# Nanobody replacements against a putative bacterial endonuclease

The target is a putative endonuclease from bacteria.

Target sequence: MEKYYVYLLVSLMDNSWYIGYTSNLDERIIQHNSGRTITTSKKMPWEILYYEVSFTKQDAIAREKYLKSGMGRRYLKNRLKNQLDF

Starting nanobody, numbered sequentially along the chain: QVQLVEYGGGSVQAGGYLRLSCVASGSISSFTALGWYRQAPGKERELVASIMSNGKTNYADSVKGRFTISRDNAKNTVYLQMNSLKPEDTAVYYCAAFTLGPDRQRYWGQGTQVTVSS

Predicted starting complex, target first:
């Protein structure tokens, strides 16, 4: 059964967030830290803060959309409060 | 286990320059990112310069054009050349190394003081 990861990266330069989904988390983190992605290249390095696993692509896409919303952001801030206080 | 040690801190007048070195006890080529952080009294620690394993660099806006990060893998050393120093650059400077994988390994130096007087 294929796994799909919905993940949250934080920029070590300015603490901004990037949320995405992928079937290969390790490769995707490397890609964002390679400078080849326009939206993330100016704010490298990027560090993983959180990820979830879905077993269908459709559920991962729906979850990514939710986490990018204002309510999803509030959910993540509450869930990750002990990490974000660094 | 990797240890990082910073050298080159000190006091300098505004407009001056300093070069910081960070020597690692092991190979720095295994880290995805190396960087220099600074922390002034009463402020949060901030990343001022980073260098990726592929050589790409990023700088905080406050130091862009004045600071240059570089690395020498053969000497397991990362450098920060600081030019045109300003009093607001006064801080403890820390070397850091990151794997940036899902395991989130971070390594820190003990820090070196940089003081810029007007």
């Amino acid at each position: 059964m294929e796994k799909y990861y919905v993940y949250l990266l934080v920029s070590l330069m300015d603490n901004s967030w990037y949320i995405g989904y992928t079937s290969n988390l390790d490769e995707r983190i490397i890609q964002h830290n390679s400078g080849r992605t326009i939206t993330t290249s100016k704010k490298m390095p990027w560090e993983i803060l959180y990820y979830e696993v879905s077993f269908t692509k459709q559920d991962a896409i729906a979850r990514e959309k939710y986490l990018k919303s204002g309510m999803g952001r509030r959910y993540l801030k509450n869930r990750l409060k002990n990490q974000l206080d660094f | 286990q990797v240890q990082l040690v910073e050298y080159g801190g000190g006091s300098v007048q505004a407009g001056g320059y300093l070069r910081l070195s960070c020597v690692a006890s092991g190979s720095i080529s295994s880290f995805t990112a190396l960087g220099w952080y600074r922390q002034a009294p009463g402020k949060e620690r901030e990343l001022v310069a980073s260098i990726m394993s592929n050589g790409k660099t990023n700088y905080a806006d406050s130091v862009k054009g004045r600071f240059t990060i570089s690395r020498d893998n053969a000497k397991n050393t990362v450098y920060l050349q600081m030019n045109s120093l300003k009093p607001e650059d006064t801080a403890v400077y820390y070397c850091a190394a990151f794997t940036l994988g899902p395991d989130r390994q971070r390594y820190w130096g003990q820090g070196t003081q940089v003081t810029v007087s007007s």

Every structure and outcome here is computed, with nothing measured in a lab.

## Trial 1

Is Arg104 to Ile an upgrade over the parent sequence, the best design so far?

No, it is a large predicted downgrade. In the binder's CDR3, Arg104 packs against target Glu47 and Ile48, forming a salt bridge with the former and a hydrogen bond to the latter's backbone. The variant has no reliable placement, suggesting that the starting loop depends on these polar links.

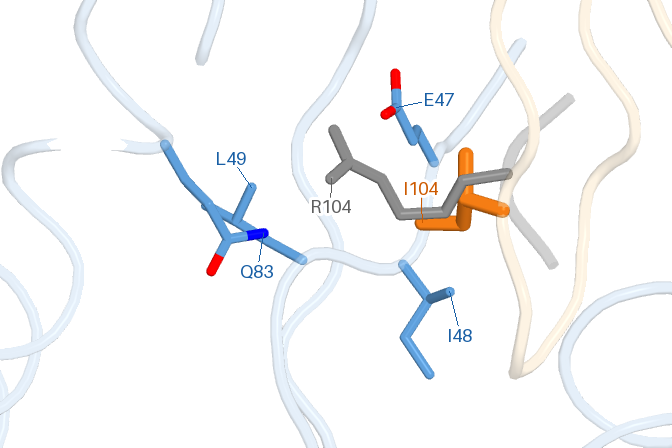
Arg104 to Ile near target Glu47 and Ile48, with the old side chain gray, the new one orange and target residues blue. Here and below, any dashes link polar atoms that lie close in one sampled model; a bond that most other predictions lack is treated as absent in the text.

## Trial 2

What do Phe98 to Leu and Arg106 to Thr mean for target engagement?

Probably much weaker engagement. In CDR3, Phe98 rests on target Leu12 and Arg106 pairs with target Glu47. No convincing complex emerges, and either the smaller hydrophobic group or the missing charge could be responsible.

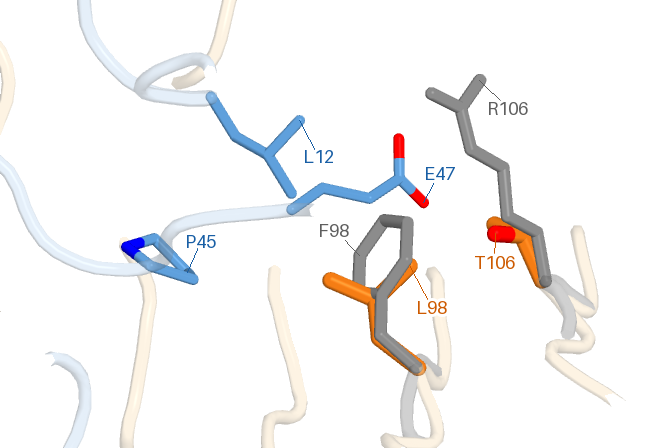
Phe98 to Leu and Arg106 to Thr, overlaid on the earlier pose near target Leu12, Pro45 and Glu47.

## Trial 3

Does a variant with Asn58 to Phe and Arg104 to Leu at least match the parent sequence?

No, it is predicted to fall far short. Asn58 in CDR2 touches target Met13 and hydrogen-bonds to the backbone of target Ser41 and Lys42. Neither new side chain can hydrogen-bond, which may explain the uncertain docking, but their effects cannot be separated.

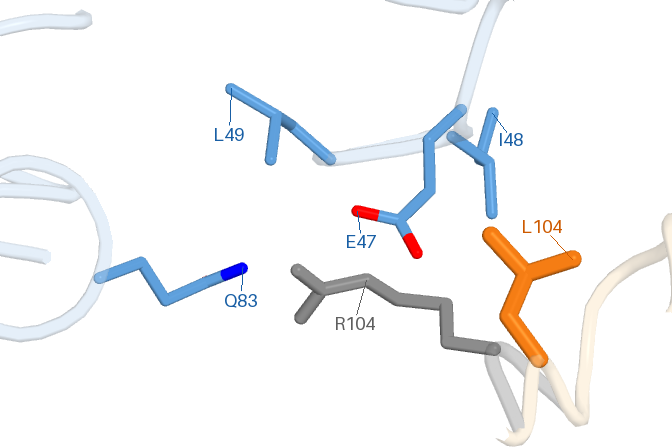
Arg104 to Leu, overlaid on the earlier pose near target Glu47 and Ile48.

## Trial 4

Are Pro102 to Ile and Asp103 to Ser harmful or helpful to the complex?

Helpful, by prediction, and this variant becomes the parent sequence. In CDR3, Pro102 lies against target Asp26 and Ile29. Ile102 instead packs on target Leu25, Asp26 and Tyr51, and its backbone hydrogen-bonds to Asp26. Residue 103 makes no lasting contact in either form. Better hydrophobic packing or less negative charge near acidic target residues could each contribute.

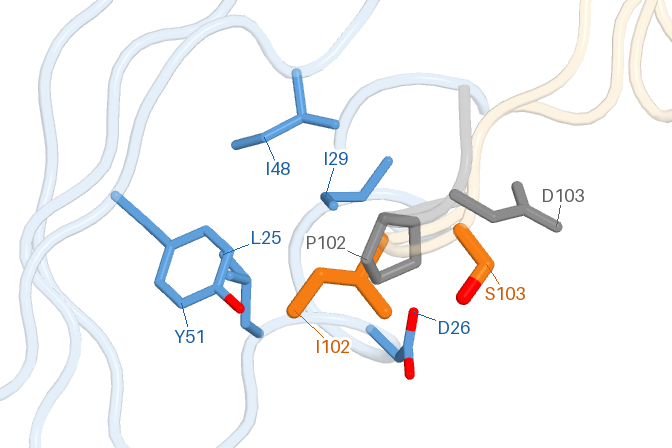
Pro102 to Ile and Asp103 to Ser near target Leu25, Asp26, Ile29 and Tyr51.

## Trial 5

Does Ser50 to Trp retain, exceed or fall short of the parent sequence's binding?

It is predicted to fall short. Ser50 in CDR2 touches target Pro45 and hydrogen-bonds to the backbone of target Met44. Trp keeps both and adds packing on Met44, but binder Ala33, Met52 and Asn54 lose contacts with target Pro45, Met44 and Ser34, respectively. The bulky ring probably displaces its neighbors.

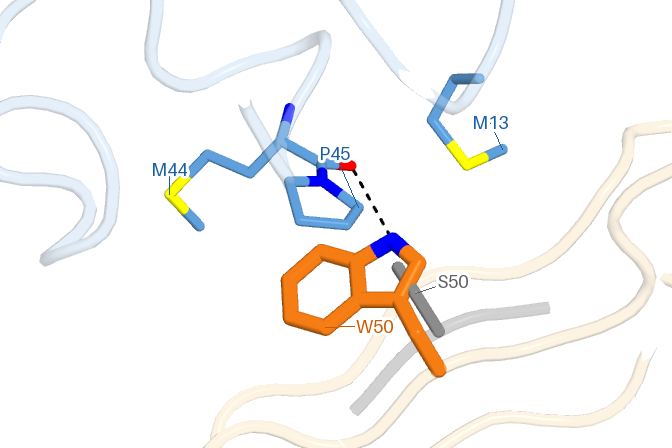
Ser50 to Trp near target Met13, Met44 and Pro45.

## Trial 6

Is combining Ser50 to Lys with Phe98 to Leu an upgrade?

No, it is a steep predicted downgrade, with no dependable binding arrangement. Lys may be too long for the space beside target Pro45, while Leu offers target Leu12 less surface. Neither is tested alone.

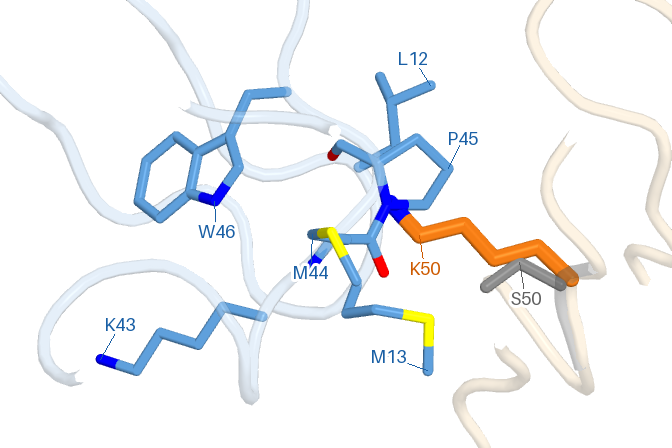
Ser50 to Lys, overlaid on the earlier pose near target Met13, Met44 and Pro45.

## Trial 7

How does Arg104 to Ile affect engagement in the current parent sequence?

Engagement is probably stronger, and the replacement is kept. Ile104 gives up the salt bridge and hydrogen bond but still packs on target Glu47 and Ile48. Binder Thr32 now reaches target Asn33, while binder Ile102 leaves target Tyr51. Only residues 102 and 103 distinguish this from trial 1, so the altered loop apparently lets hydrophobic packing suffice.

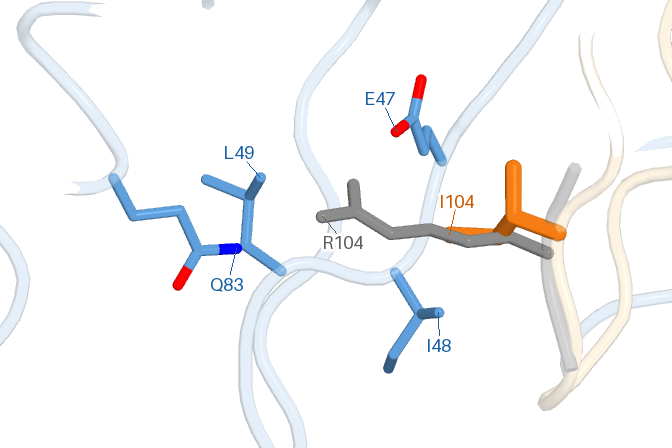
Arg104 to Ile near target Glu47, Ile48 and Leu49.

## Trial 8

Is the Asn54 to Gly variant at least as good as the parent sequence?

Yes, it roughly matches it in prediction, but is not carried forward. Asn54 in CDR2 hydrogen-bonds to the backbone of target Ser34, whereas Gly makes no stable contact. That bond seems dispensable.

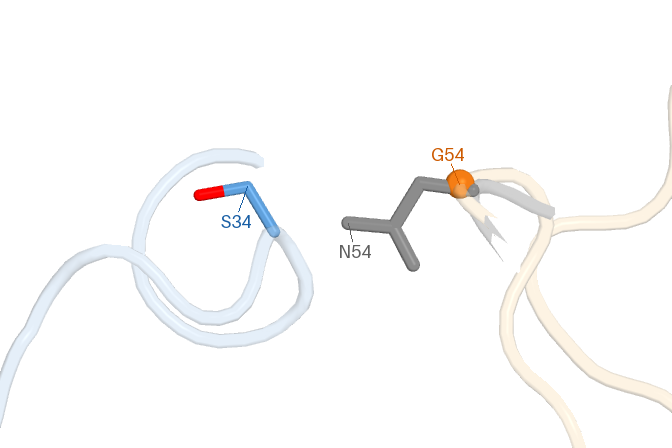
Asn54 to Gly near target Ser34.

## Trial 9

Does Gly101 to Tyr harm or help the complex?

It is predicted to harm it. Gly101 in CDR3 only grazes target Asp26, Ile29 and Ile48. Tyr packs on target Ile30, and binder Ile102 regains target Tyr51. These gains do not explain the decline; the loop may need glycine's flexibility.

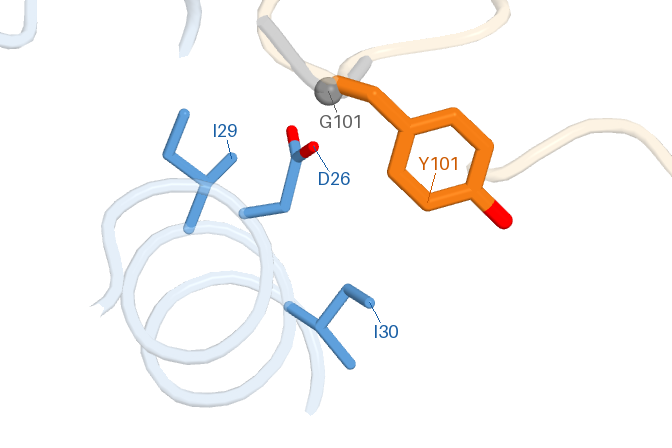
Gly101 to Tyr near target Asp26, Ile29 and Ile30.

## Trial 10

With Arg106 to Leu, is binding retained, improved or reduced?

Predicted binding is greatly reduced. Arg106 provides the remaining salt bridge to target Glu47, which Leu cannot form, and the variant finds no credible position. This lone replacement suggests that positive charge matters here.

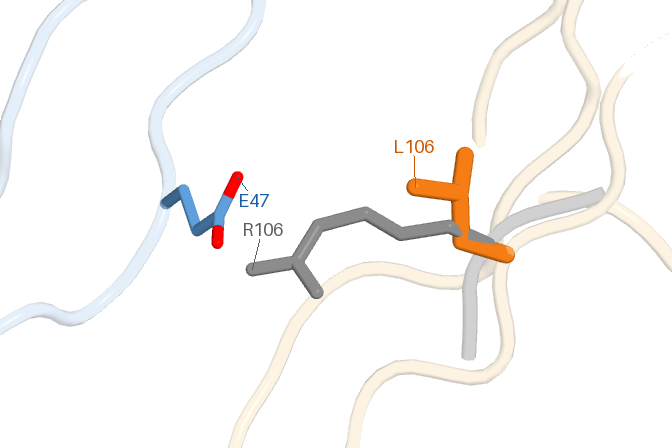
Arg106 to Leu, overlaid on the earlier pose near target Glu47.

## Trial 11

Are Ser50 to Thr and Arg106 to Lys together an upgrade?

Yes, a predicted upgrade, and both enter the parent sequence. Thr50 stays against target Pro45 without serine's hydrogen bond to target Met44, and Lys106 preserves the salt bridge to target Glu47. Binder Lys56 loses its packing on Met44, and binder Ile102 its hydrogen bond to target Asp26. Both replacements are conservative, but the contacts do not account for the gain.

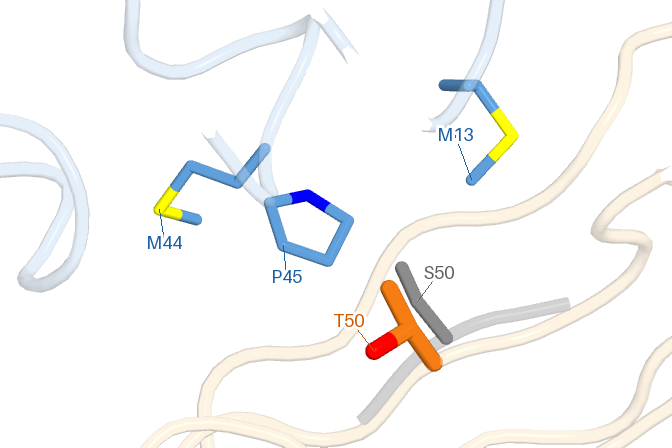
Ser50 to Thr near target Met13, Met44 and Pro45.

## Trial 12

What follows for engagement from Ile104 to Arg?

Probably weaker engagement. Arg restores its salt bridge to target Glu47 and hydrogen bond to target Ile48, and binder Ile102 again bonds to target Asp26. However, binder Thr32 leaves target Asn33, and binder Lys56 loses a hydrogen bond to the backbone of target Gly35. Ile may seat the whole nanobody better.

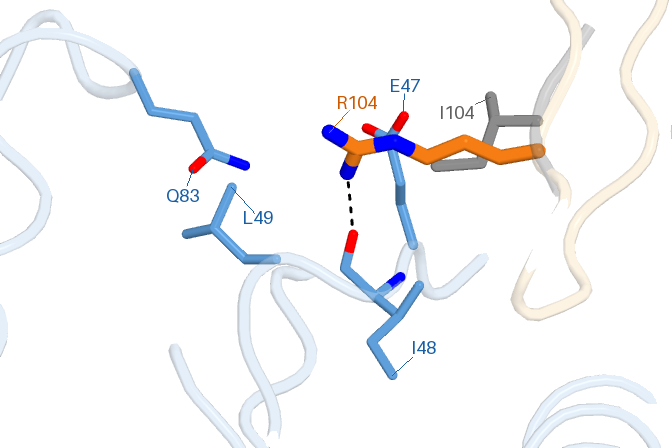
Ile104 to Arg near target Glu47, Ile48 and Leu49.

## Trial 13

Does a variant with Tyr59 to His and Ile104 to Ala hold level with the parent sequence?

No, it is predicted to fall well below. CDR2 residue 59 only brushes target Met13 either way. Ala104 loses target Ile48 and scarcely reaches Glu47. Binder Lys56 and Leu100 gain packing, but Thr32 and Ala33 lose theirs. The shortened residue 104 is a plausible cause, though not isolated.

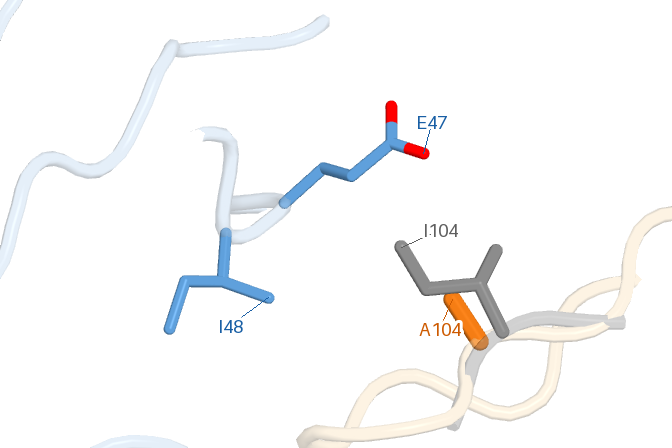
Ile104 to Ala near target Glu47 and Ile48.

## Trial 14

Is Leu100 to Tyr harmful or helpful?

Very harmful, according to the prediction. Leu100 in CDR3 packs against target Glu47, while the Tyr variant cannot be placed with confidence. The larger, rigid ring may not fit.

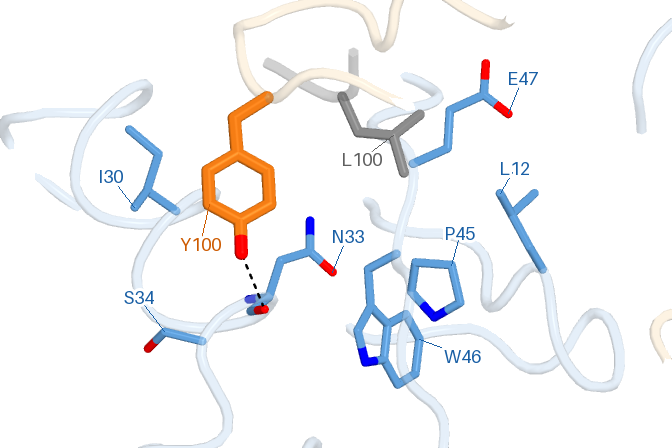
Leu100 to Tyr, overlaid on the earlier pose near target Asn33, Pro45 and Glu47.

## Trial 15

With Thr32 to Ser and Tyr59 to Pro, does binding match, exceed or trail that of the parent sequence?

It is expected to trail badly, and the complex is poorly defined. Thr32 in CDR1 packs on target Asn33, and Ser lacks its methyl group. Tyr59 hardly meets the target, but proline could distort the binder's backbone. Either might be responsible.

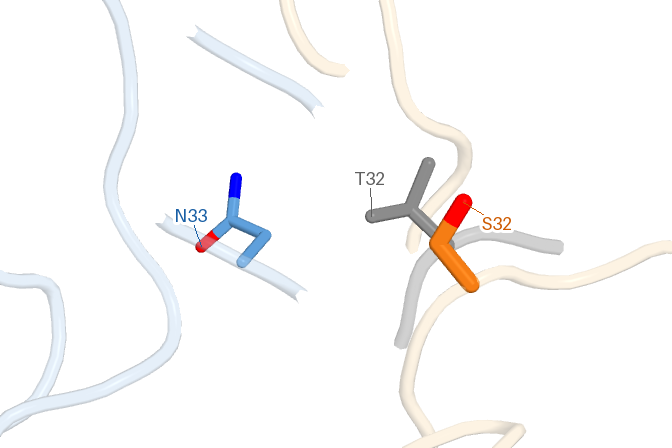
Thr32 to Ser, overlaid on the earlier pose near target Asn33.

## Trial 16

Is pairing Thr32 to Leu with Met52 to Tyr an upgrade?

No, it is a large predicted downgrade. Thr32 and CDR2's Met52 both touch target Asn33, and Met52 also covers target Met44 and Pro45. No trustworthy arrangement appears, perhaps because the larger side chains crowd this shared patch.

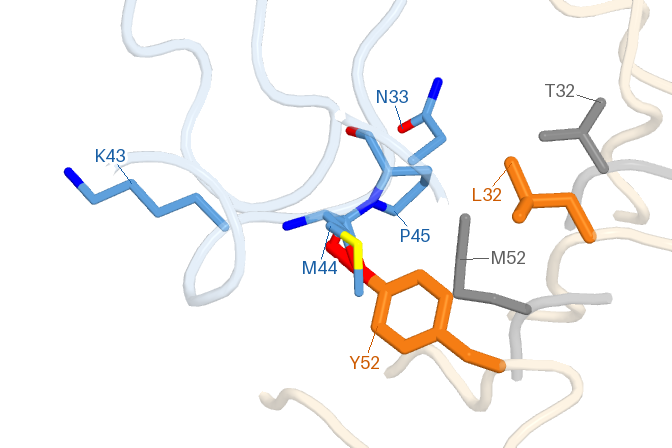
Thr32 to Leu and Met52 to Tyr, overlaid on the earlier pose near target Asn33, Met44 and Pro45.

## Trial 17

What do Asn54 to Asp and Ile104 to Arg do to engagement?

They probably weaken it greatly. Asp54 loses the hydrogen bond to target Ser34. Arg104 and binder Ile102 recover earlier contacts, but binder Ala33 and Lys56 lose target Pro45 and Gly35. The drop exceeds that with Arg alone, so Asp likely adds a penalty, perhaps by placing negative charge near backbone oxygens.

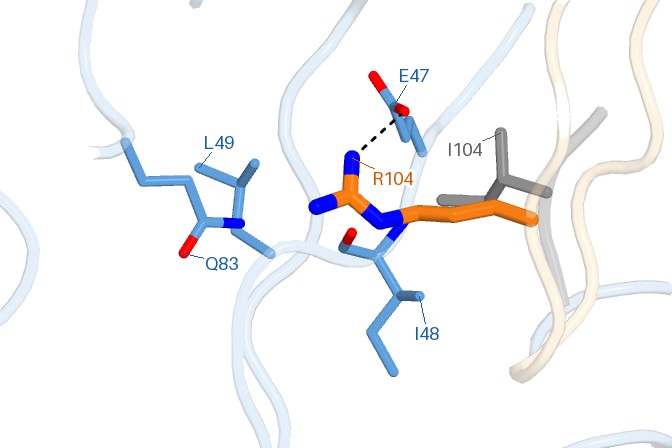
Ile104 to Arg near target Glu47, Ile48 and Leu49.

## What does this target want from a binder?

The best design comes from trial 11 and is predicted to bind far better than the start, with a confidently modelled interface. It carries Ser50 to Thr, Pro102 to Ile, Asp103 to Ser, Arg104 to Ile and Arg106 to Lys.

Final sequence: QVQLVEYGGGSVQAGGYLRLSCVASGSISSFTALGWYRQAPGKERELVATIMSNGKTNYADSVKGRFTISRDNAKNTVYLQMNSLKPEDTAVYYCAAFTLGISIQKYWGQGTQVTVSS

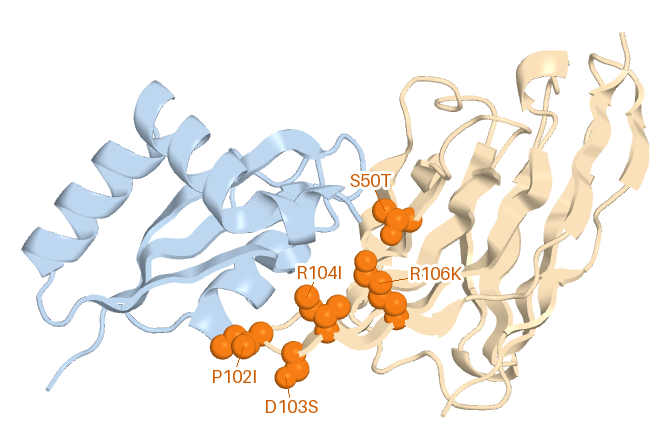
The final complex, with the target pale blue, the binder pale orange and the changed side chains as orange spheres.

In the binder's CDR3, the predictions favor a positive residue at 106 and Leu100 against target Glu47, with Gly at 101. They favor Ile102, alongside Ser103, against target Leu25 and Asp26. Only with that pair present is Ile104 preferred to Arg against target Glu47 and Ile48.

Around target Pro45, they favor a small residue at binder position 50, flanked by Ala33, Met52 and framework Leu47. The modelled interface also uses binder Phe98 on target Leu12, Thr32 on target Asn33, and hydrogen bonds from Lys56 and Asn58 to the target backbone, though none of these is tested alone.

The predictions argue against large aromatics at binder positions 50, 100 and 101, losing the charge at 106, and probably Ala at 104 or Asp at 54. Extra contacts at one position can come with losses elsewhere, so the fit of the whole interface is the better guide.